Editing a minibinder against ribonuclease P protein

The target is the ribonuclease P protein component from the Parcubacteria group.

Target sequence: MISKNRRIPRELFKPLLESRKYFNSAHFSLRIAKAETPRLTISVSKKVSKKAVVRNKIRRRVYSAVHNLMPELSDNLFLLIAKAGSENIKGQDLKDELVELLKKV

Starting binder sequence: HIILNQLNFMRVNVLTAAVLYDDVADGLPDPNAPAVLEIKSLLDKLEKQAADMKKVVDAGSTDLKKSQKMFDASMADWEKVRDIFLPLNQ

Computed backbone of the complex, before any changes:
């Protein structure tokens, strides 16, 4: 089940904070915590942009890029965290980066 | 380099805490609650430390003592942030 909810479930705060399973790319960090059902959460901190329209644009681009990979996710929370500069990557470059990052899992 | 891996882990911790902070702060009726302000203050400090860690990692620094001191200094602030977030795990 792919989650569109931007909020992170409170019961996953501790597993996320304790997880040592992470992978980095140029514009994103992926942190993985055990969960009962597969979830992907795309988080963009206000540190990346204070403008909600920019943060939402990043989220939409990421969701579109990884949409086809969601059914293959295992029983984990996959927290995808945008880094500074992520507003500047889009299209095939974005898709290639995210596909490579998620295949490390 | 084990210490560079530890610095990168700390940077991921700071990224995680920033998105958890945004989630907690946006969901509260009073974003100025003492625990929220404490997390924000610690996060501001940790984010400065993480920027310095990024420079060390990007340079591939061989100064082990400086890097270890940098990690140790951030760990104390990180543990405070973690301890504030863990009770919110509901």
């Amino acid at each position: 089940m792919i989650s569109k909810n931007r909020r992170i479930p409170r019961e996953l705060f501790k597993p996320l904070l304790e997880s040592r399973k992470y992978f980095n790319s140029a514009h994103f960090s992926l942190r993985i915590a055990k969960a009962e059902t597969p979830r992907l959460t795309i988080s963009v901190s206000k540190k990346v942009s204070k403008k909600a329209v920019v943060r939402n644009k990043i989220r939409r681009r990421v969701y579109s890029a990884v949409h086809n990979l969601m059914p293959e996710l295992s029983d984990n929370l996959f927290l995808l965290i945008a880094k500074a500069g992520s507003e500047n990557i889009k299209g095939q470059d974005l898709k290639d980066e995210l596909v490579e990052l998620l295949k490390k899992v | 380099h084990i210490i560079l891996n530890q610095l990168n882990f700390m940077r991921v911790n700071v990224l995680t805490a920033a998105v958890l902070y945004d989630d907690v702060a946006d969901g509260l009726p009073d974003p100025n609650a003492p625990a929220v302000l404490e997390i924000k203050s610690l996060l501001d400090k940790l984010e400065k430390q993480a920027a310095d860690m990024k420079k060390v990692v990007d340079a591939g620094s061989t100064d082990l003592k400086k890097s270890q001191k940098m990690f140790d200094a951030s760990m104390a602030d990180w543990e405070k942030v973690r301890d504030i977030f863990l009770p919110l795990n509901q």

All structures and binding effects described here are computed, not measured.

Round 1. The starting binder is the first parent sequence. Its W78, in helix 3, rests against target L17. Which direction does the predicted affinity move with W78Y?

Result: Upward, and W78Y joins the parent sequence. Tyrosine keeps the contact with target L17 and adds a hydrogen bond to its backbone. An aromatic ring tipped with a hydroxyl probably suits this partly nonpolar, partly polar spot.

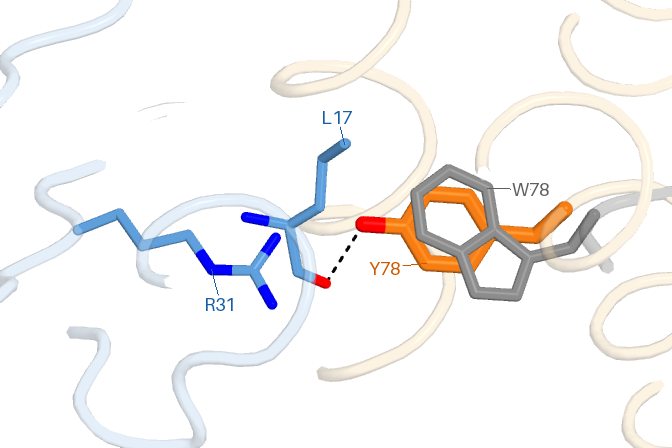
W78Y beside target L17 and R31, with the old side chain gray, the new one orange and target residues blue. In every panel, a dashed line is a polar contact in that particular model; only those that persist from model to model count as bonds in the text.

Round 2. Binder F85, in helix 3, lies against target F13. Does F85W improve the predicted affinity?

Result: No, predicted affinity drops, and the edit is set aside. Tryptophan still meets target F13, but binder L86 loses touch with target F13 and L17. In this parent sequence, the larger ring may displace its neighbor.

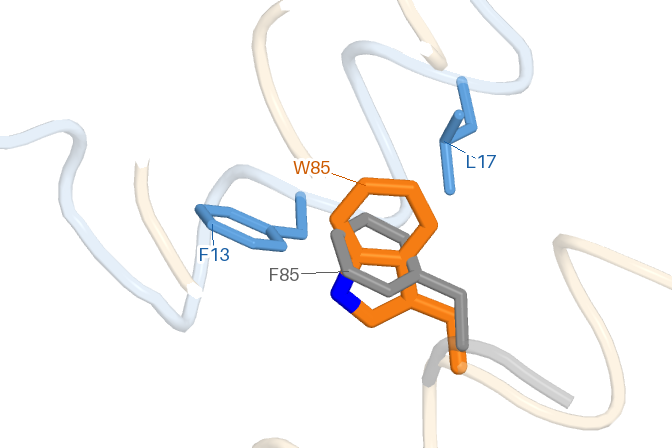
F85W with target F13 and L17.

Round 3. Binder N5, in helix 1, makes a backbone hydrogen bond to target Y22. Is N5D a gain, a loss or neutral for predicted binding?

Result: Neutral, so N5 stays. The hydrogen bond persists, likely because it does not depend on the side chain, and binder T16 picks up a contact with target L17.

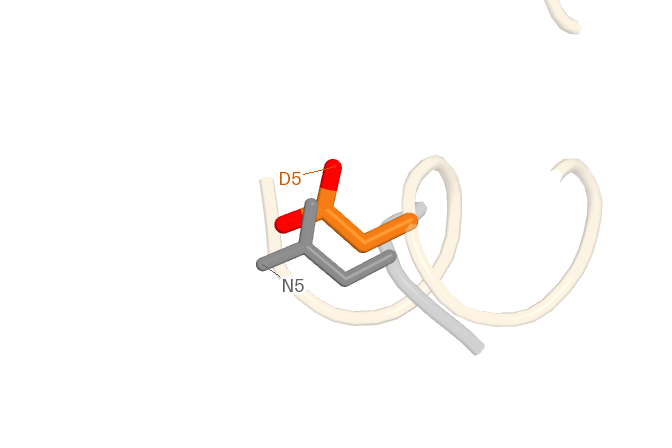
N5D, with no target residue near enough to draw.

Round 4. Binder F9, in helix 1, sits against target R20 and Y22. Which way does F9S move the computed affinity?

Result: Sharply downward, so F9 stays. Serine touches target Y22 but not R20, and binder T16 loses its hydrogen bond and packing with target R31. The broad ring probably helps seat helix 1 in a way that a small polar group cannot.

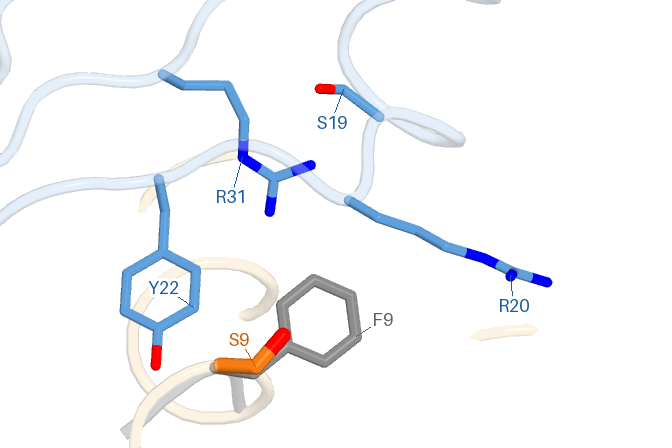
F9S with target S19, R20, Y22 and R31.

Round 5. Binder V12, in helix 1, touches Y22 on a target strand. Can you tell whether V12I improves the modelled affinity?

Result: Modelled affinity is about steady, and V12 stays. Isoleucine also reaches target S29 and R31, while binder T16 meets target L17. There seems to be room for the extra carbon but little reward.

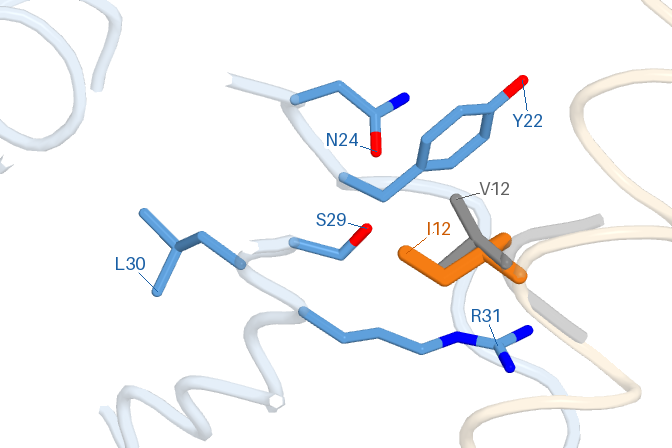
V12I with target Y22, N24, S29, L30 and R31.

Round 6. Binder T16, in helix 1, touches target L16 and R31 and hydrogen bonds to the latter. How would you label T16D for predicted binding: gain, loss or neutral?

Result: A large loss, so T16 stays. Aspartate forms a salt bridge with target R31 and reaches target I81, but the binder shifts. Its L15 and L20 lose target I81 and I8, respectively, and its D23 trades a salt bridge with target R10 for one with R59. Placing a charge among nonpolar neighbors may cost more than the new pairing returns.

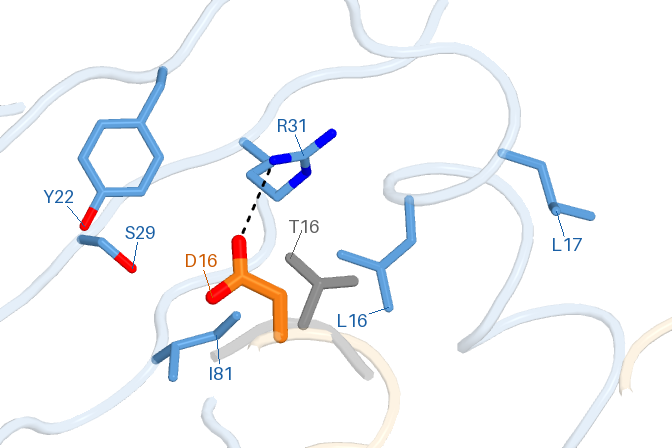
T16D with target L16, L17, Y22, S29, R31 and I81.

Round 7. Binder D77, in helix 3, has no lasting contact with the target. Where does the predicted affinity go with D77N?

Result: Essentially nowhere, and D77 stays. Asparagine finds no partner either, so the charge here probably matters little to the interface.

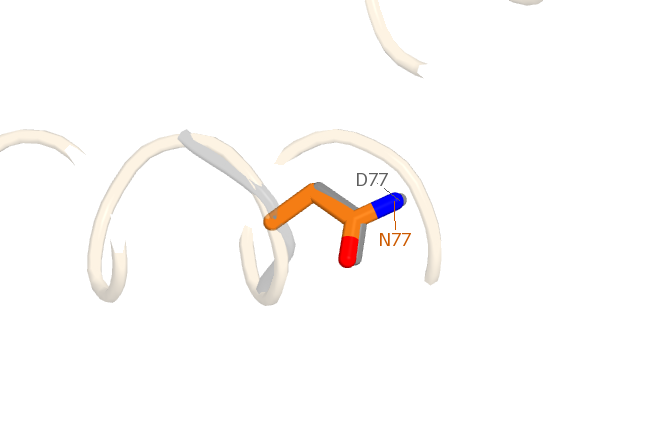
D77N, with no target residue within drawing range.

Round 8. Binder V12 again offers its helix 1 contact with target Y22. Does V12T improve the computed affinity?

Result: No, computed affinity holds about level, and V12 stays. Threonine, similar in shape, keeps target Y22 and hydrogen bonds to target R31. Valine, isoleucine and threonine all branch close to the backbone, which may be enough here.

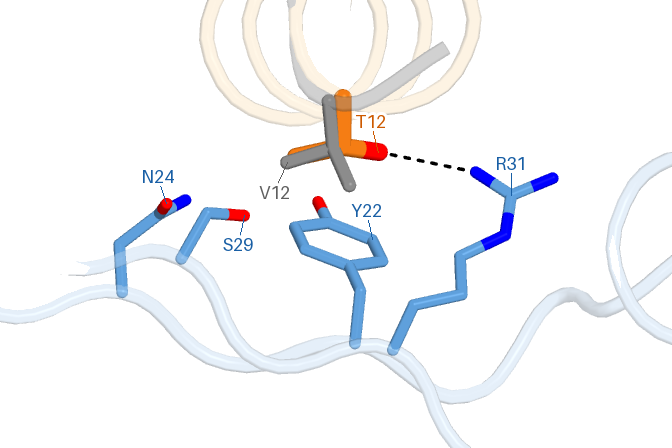
V12T with target Y22, N24, S29 and R31.

Round 9. Binder Y78, in helix 3, leans on target L17 and hydrogen bonds to its backbone. Is Y78F a gain, a loss or neutral for modelled binding?

Result: A loss, so Y78 stays. Phenylalanine retains the packing but has no hydroxyl to make the bond. Tryptophan also lacks that bond, which points to the hydroxyl as tyrosine's advantage.

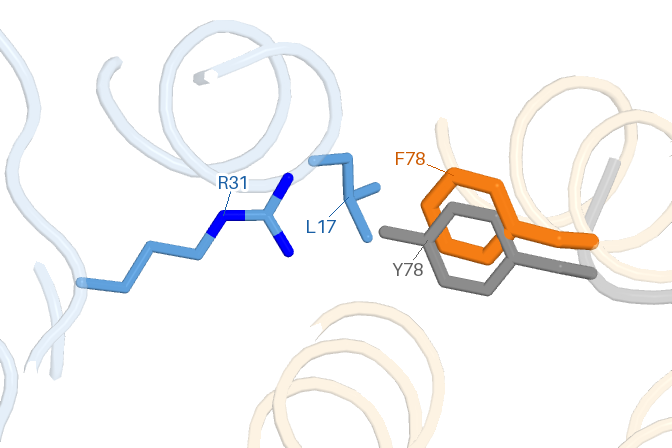
Y78F with target L17 and R31.

Round 10. Binder E47, in helix 2, lies along target K47 and forms a salt bridge with it. Which direction does the predicted affinity move with E47P?

Result: Steeply downward, so E47 stays. Proline touches target K47 but cannot pair with its charge. Distant contacts change too, with binder L86 leaving target F13 and L17. Proline tends to disrupt helices, so both distortion and the missing salt bridge may contribute.

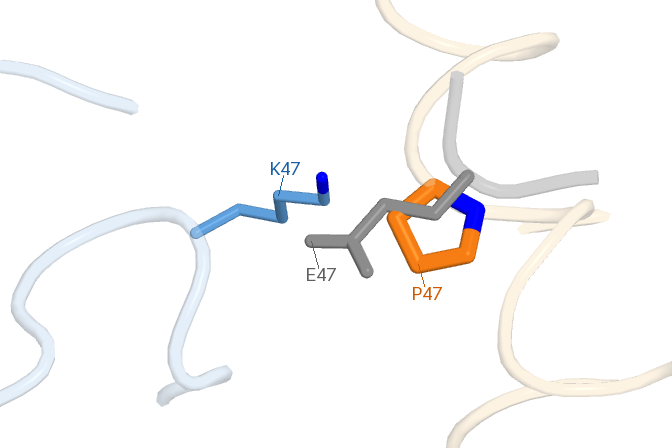
E47P with target K47, the old binder superimposed on the new pose.

Round 11. Binder L64, in helix 3, makes no consistent target contact. Does L64A improve the expected affinity?

Result: No, expected affinity is much the same, and L64 stays. Alanine also makes no regular contact, as fits a position away from the interface.

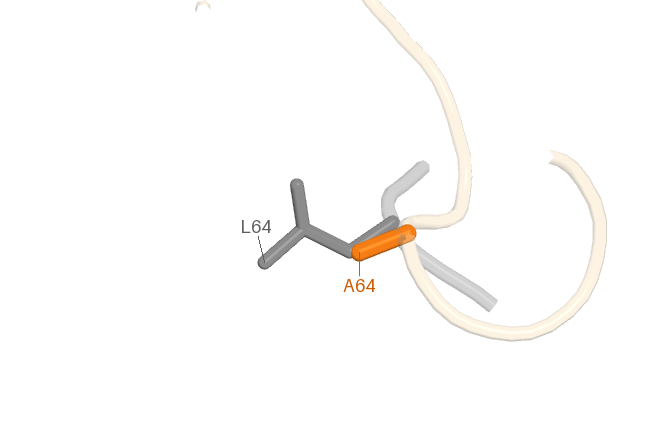
L64A, with no target residue close enough to show.

Round 12. Binder R82, in helix 3, touches target L17 and E18 and forms a salt bridge with the latter. Which label fits R82F for predicted binding: gain, loss or neutral?

Result: Neutral, so R82 stays. Phenylalanine touches both residues without the salt bridge, while helix 1 gains some contacts and loses others. Covering this patch may matter more than matching its charge.

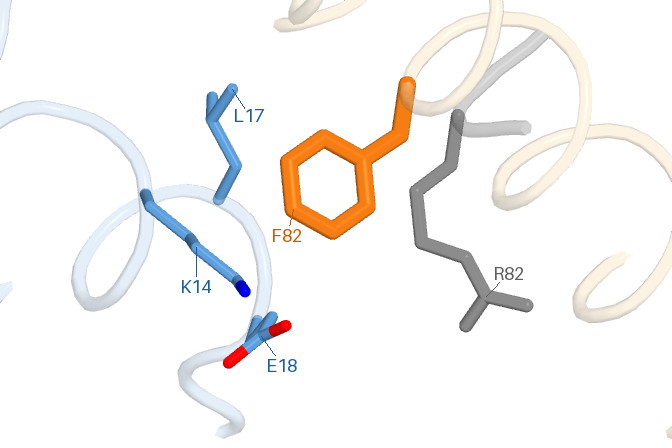
R82F with target K14, L17 and E18.

Round 13. Binder V81, in helix 3, has no lasting target contact. Which way does the modelled affinity move with V81T?

Result: Upward, and V81T joins W78Y in the parent sequence. Threonine has no lasting contact either. Binder T16 now meets target L17, but that also happens with neutral edits, so the contacts do not explain the gain.

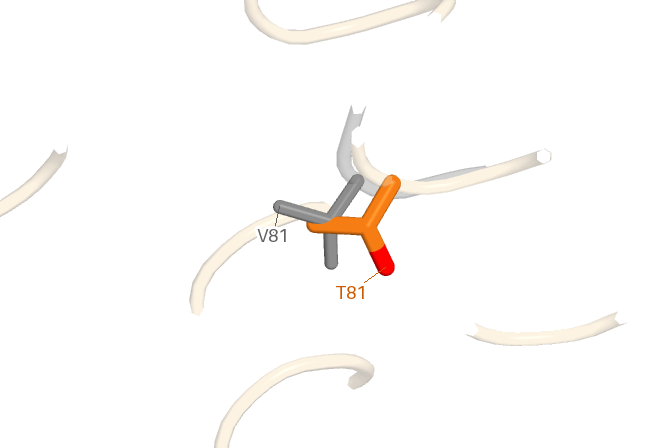
V81T, with no target residue near enough to draw.

Round 14. In the current parent sequence, F85 of helix 3 touches target F13 and L17. Does F85W improve the predicted affinity?

Result: Yes, predicted affinity improves, and F85W is carried forward. Tryptophan keeps both contacts, lies against target R10 and makes a backbone hydrogen bond to it. Helix 1 adjusts too, gaining contacts with target Y22, S45 and K46 and giving up others with L16, L17 and I81. Only V81T separates this parent sequence from that of round 2, so threonine, one helical turn away, may let the larger ring settle differently.

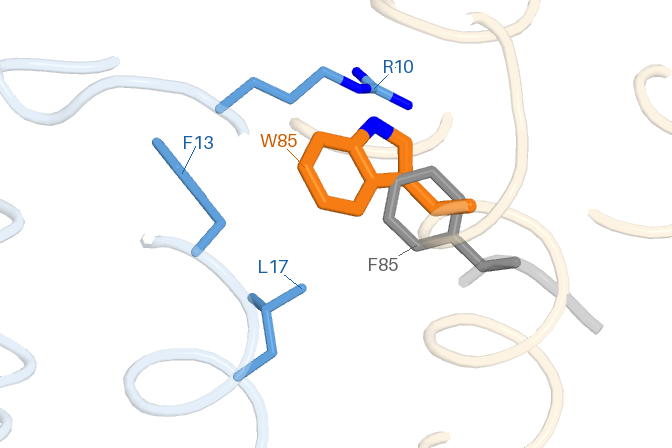
F85W with target R10, F13 and L17.

Round 15. Binder W85 spans target R10, F13 and L17, with a backbone hydrogen bond to R10. Is W85Q a gain, a loss or neutral for computed binding?

Result: A loss, so W85 stays. Glutamine only grazes target L17, and the hydrogen bond disappears. A flexible polar side chain probably cannot cover this largely nonpolar patch as a ring does.

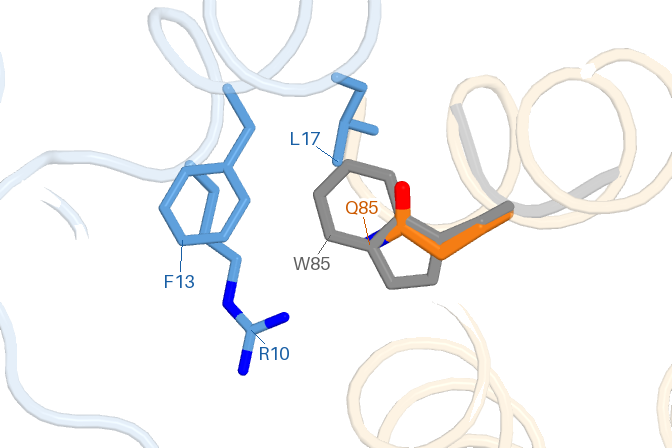
W85Q with target R10, F13 and L17.

Round 16. Binder L88, in the loop after helix 3, makes a backbone hydrogen bond to target R10. Which direction does the predicted affinity take with L88R?

Result: It stays roughly put, and L88 remains. Arginine holds no stable contact, and binder Y78 loses a hydrogen bond to target R31. Binder N89 gains one to target R10, which may compensate.

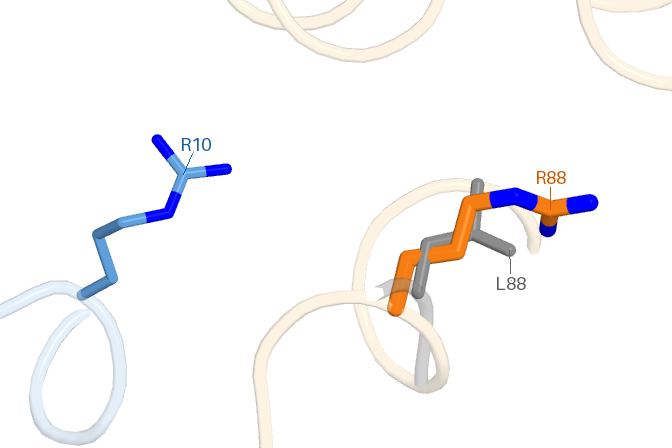
L88R with target R10.

Round 17. Binder A18, in helix 1, just brushes target S45 and K47. Does A18N improve the modelled affinity?

Result: No, modelled affinity is about steady, and A18 stays. Asparagine rests against target K47, but simply touching a flexible lysine probably adds little.

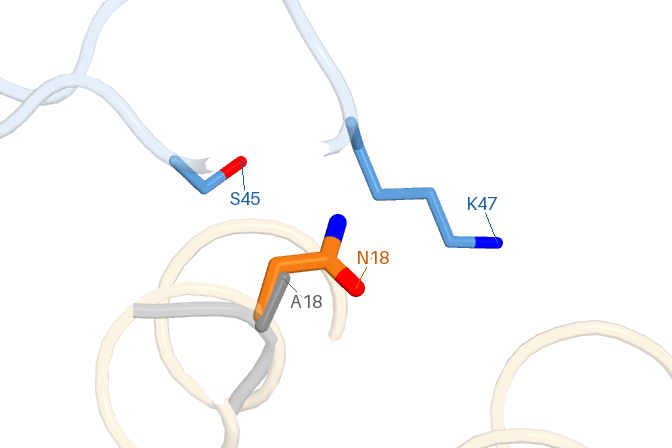
A18N with target S45 and K47.

The best design carries W78Y, V81T and F85W. It is predicted to bind far better than the starting binder, and its interface is modelled with confidence.

Final binder sequence: HIILNQLNFMRVNVLTAAVLYDDVADGLPDPNAPAVLEIKSLLDKLEKQAADMKKVVDAGSTDLKKSQKMFDASMADYEKTRDIWLPLNQ

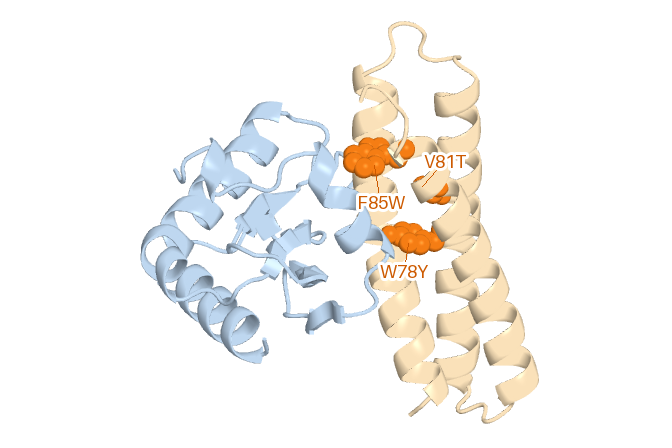
The final complex, with the target pale blue, the binder pale orange and side chains that differ from the start as orange spheres.

Against this target, the predictions favor aromatic side chains at three binder positions. Position 9 suits phenylalanine against target R20 and Y22. Position 78 prefers tyrosine, which in the final model hydrogen bonds to target R31 and the backbone of target L17. Position 85 prefers tryptophan across target R10, F13 and L17 when binder position 81 holds the favored threonine, but phenylalanine when it holds valine.

The favored design also keeps an uncharged hydrogen bonding partner for target R31 at binder position 16, and its acidic D23, D26 and E47 pair with target R10, K46 and K47, respectively, though the first two pairs are untested by edits. Binder positions 5, 12, 18, 64, 77, 82 and 88 tolerate the edits tried without clear benefit. The predictions argue against swapping the rings at 9 or 85 for smaller polar groups, removing the hydroxyl at 78, placing aspartate at 16 or putting proline into the helix at 47.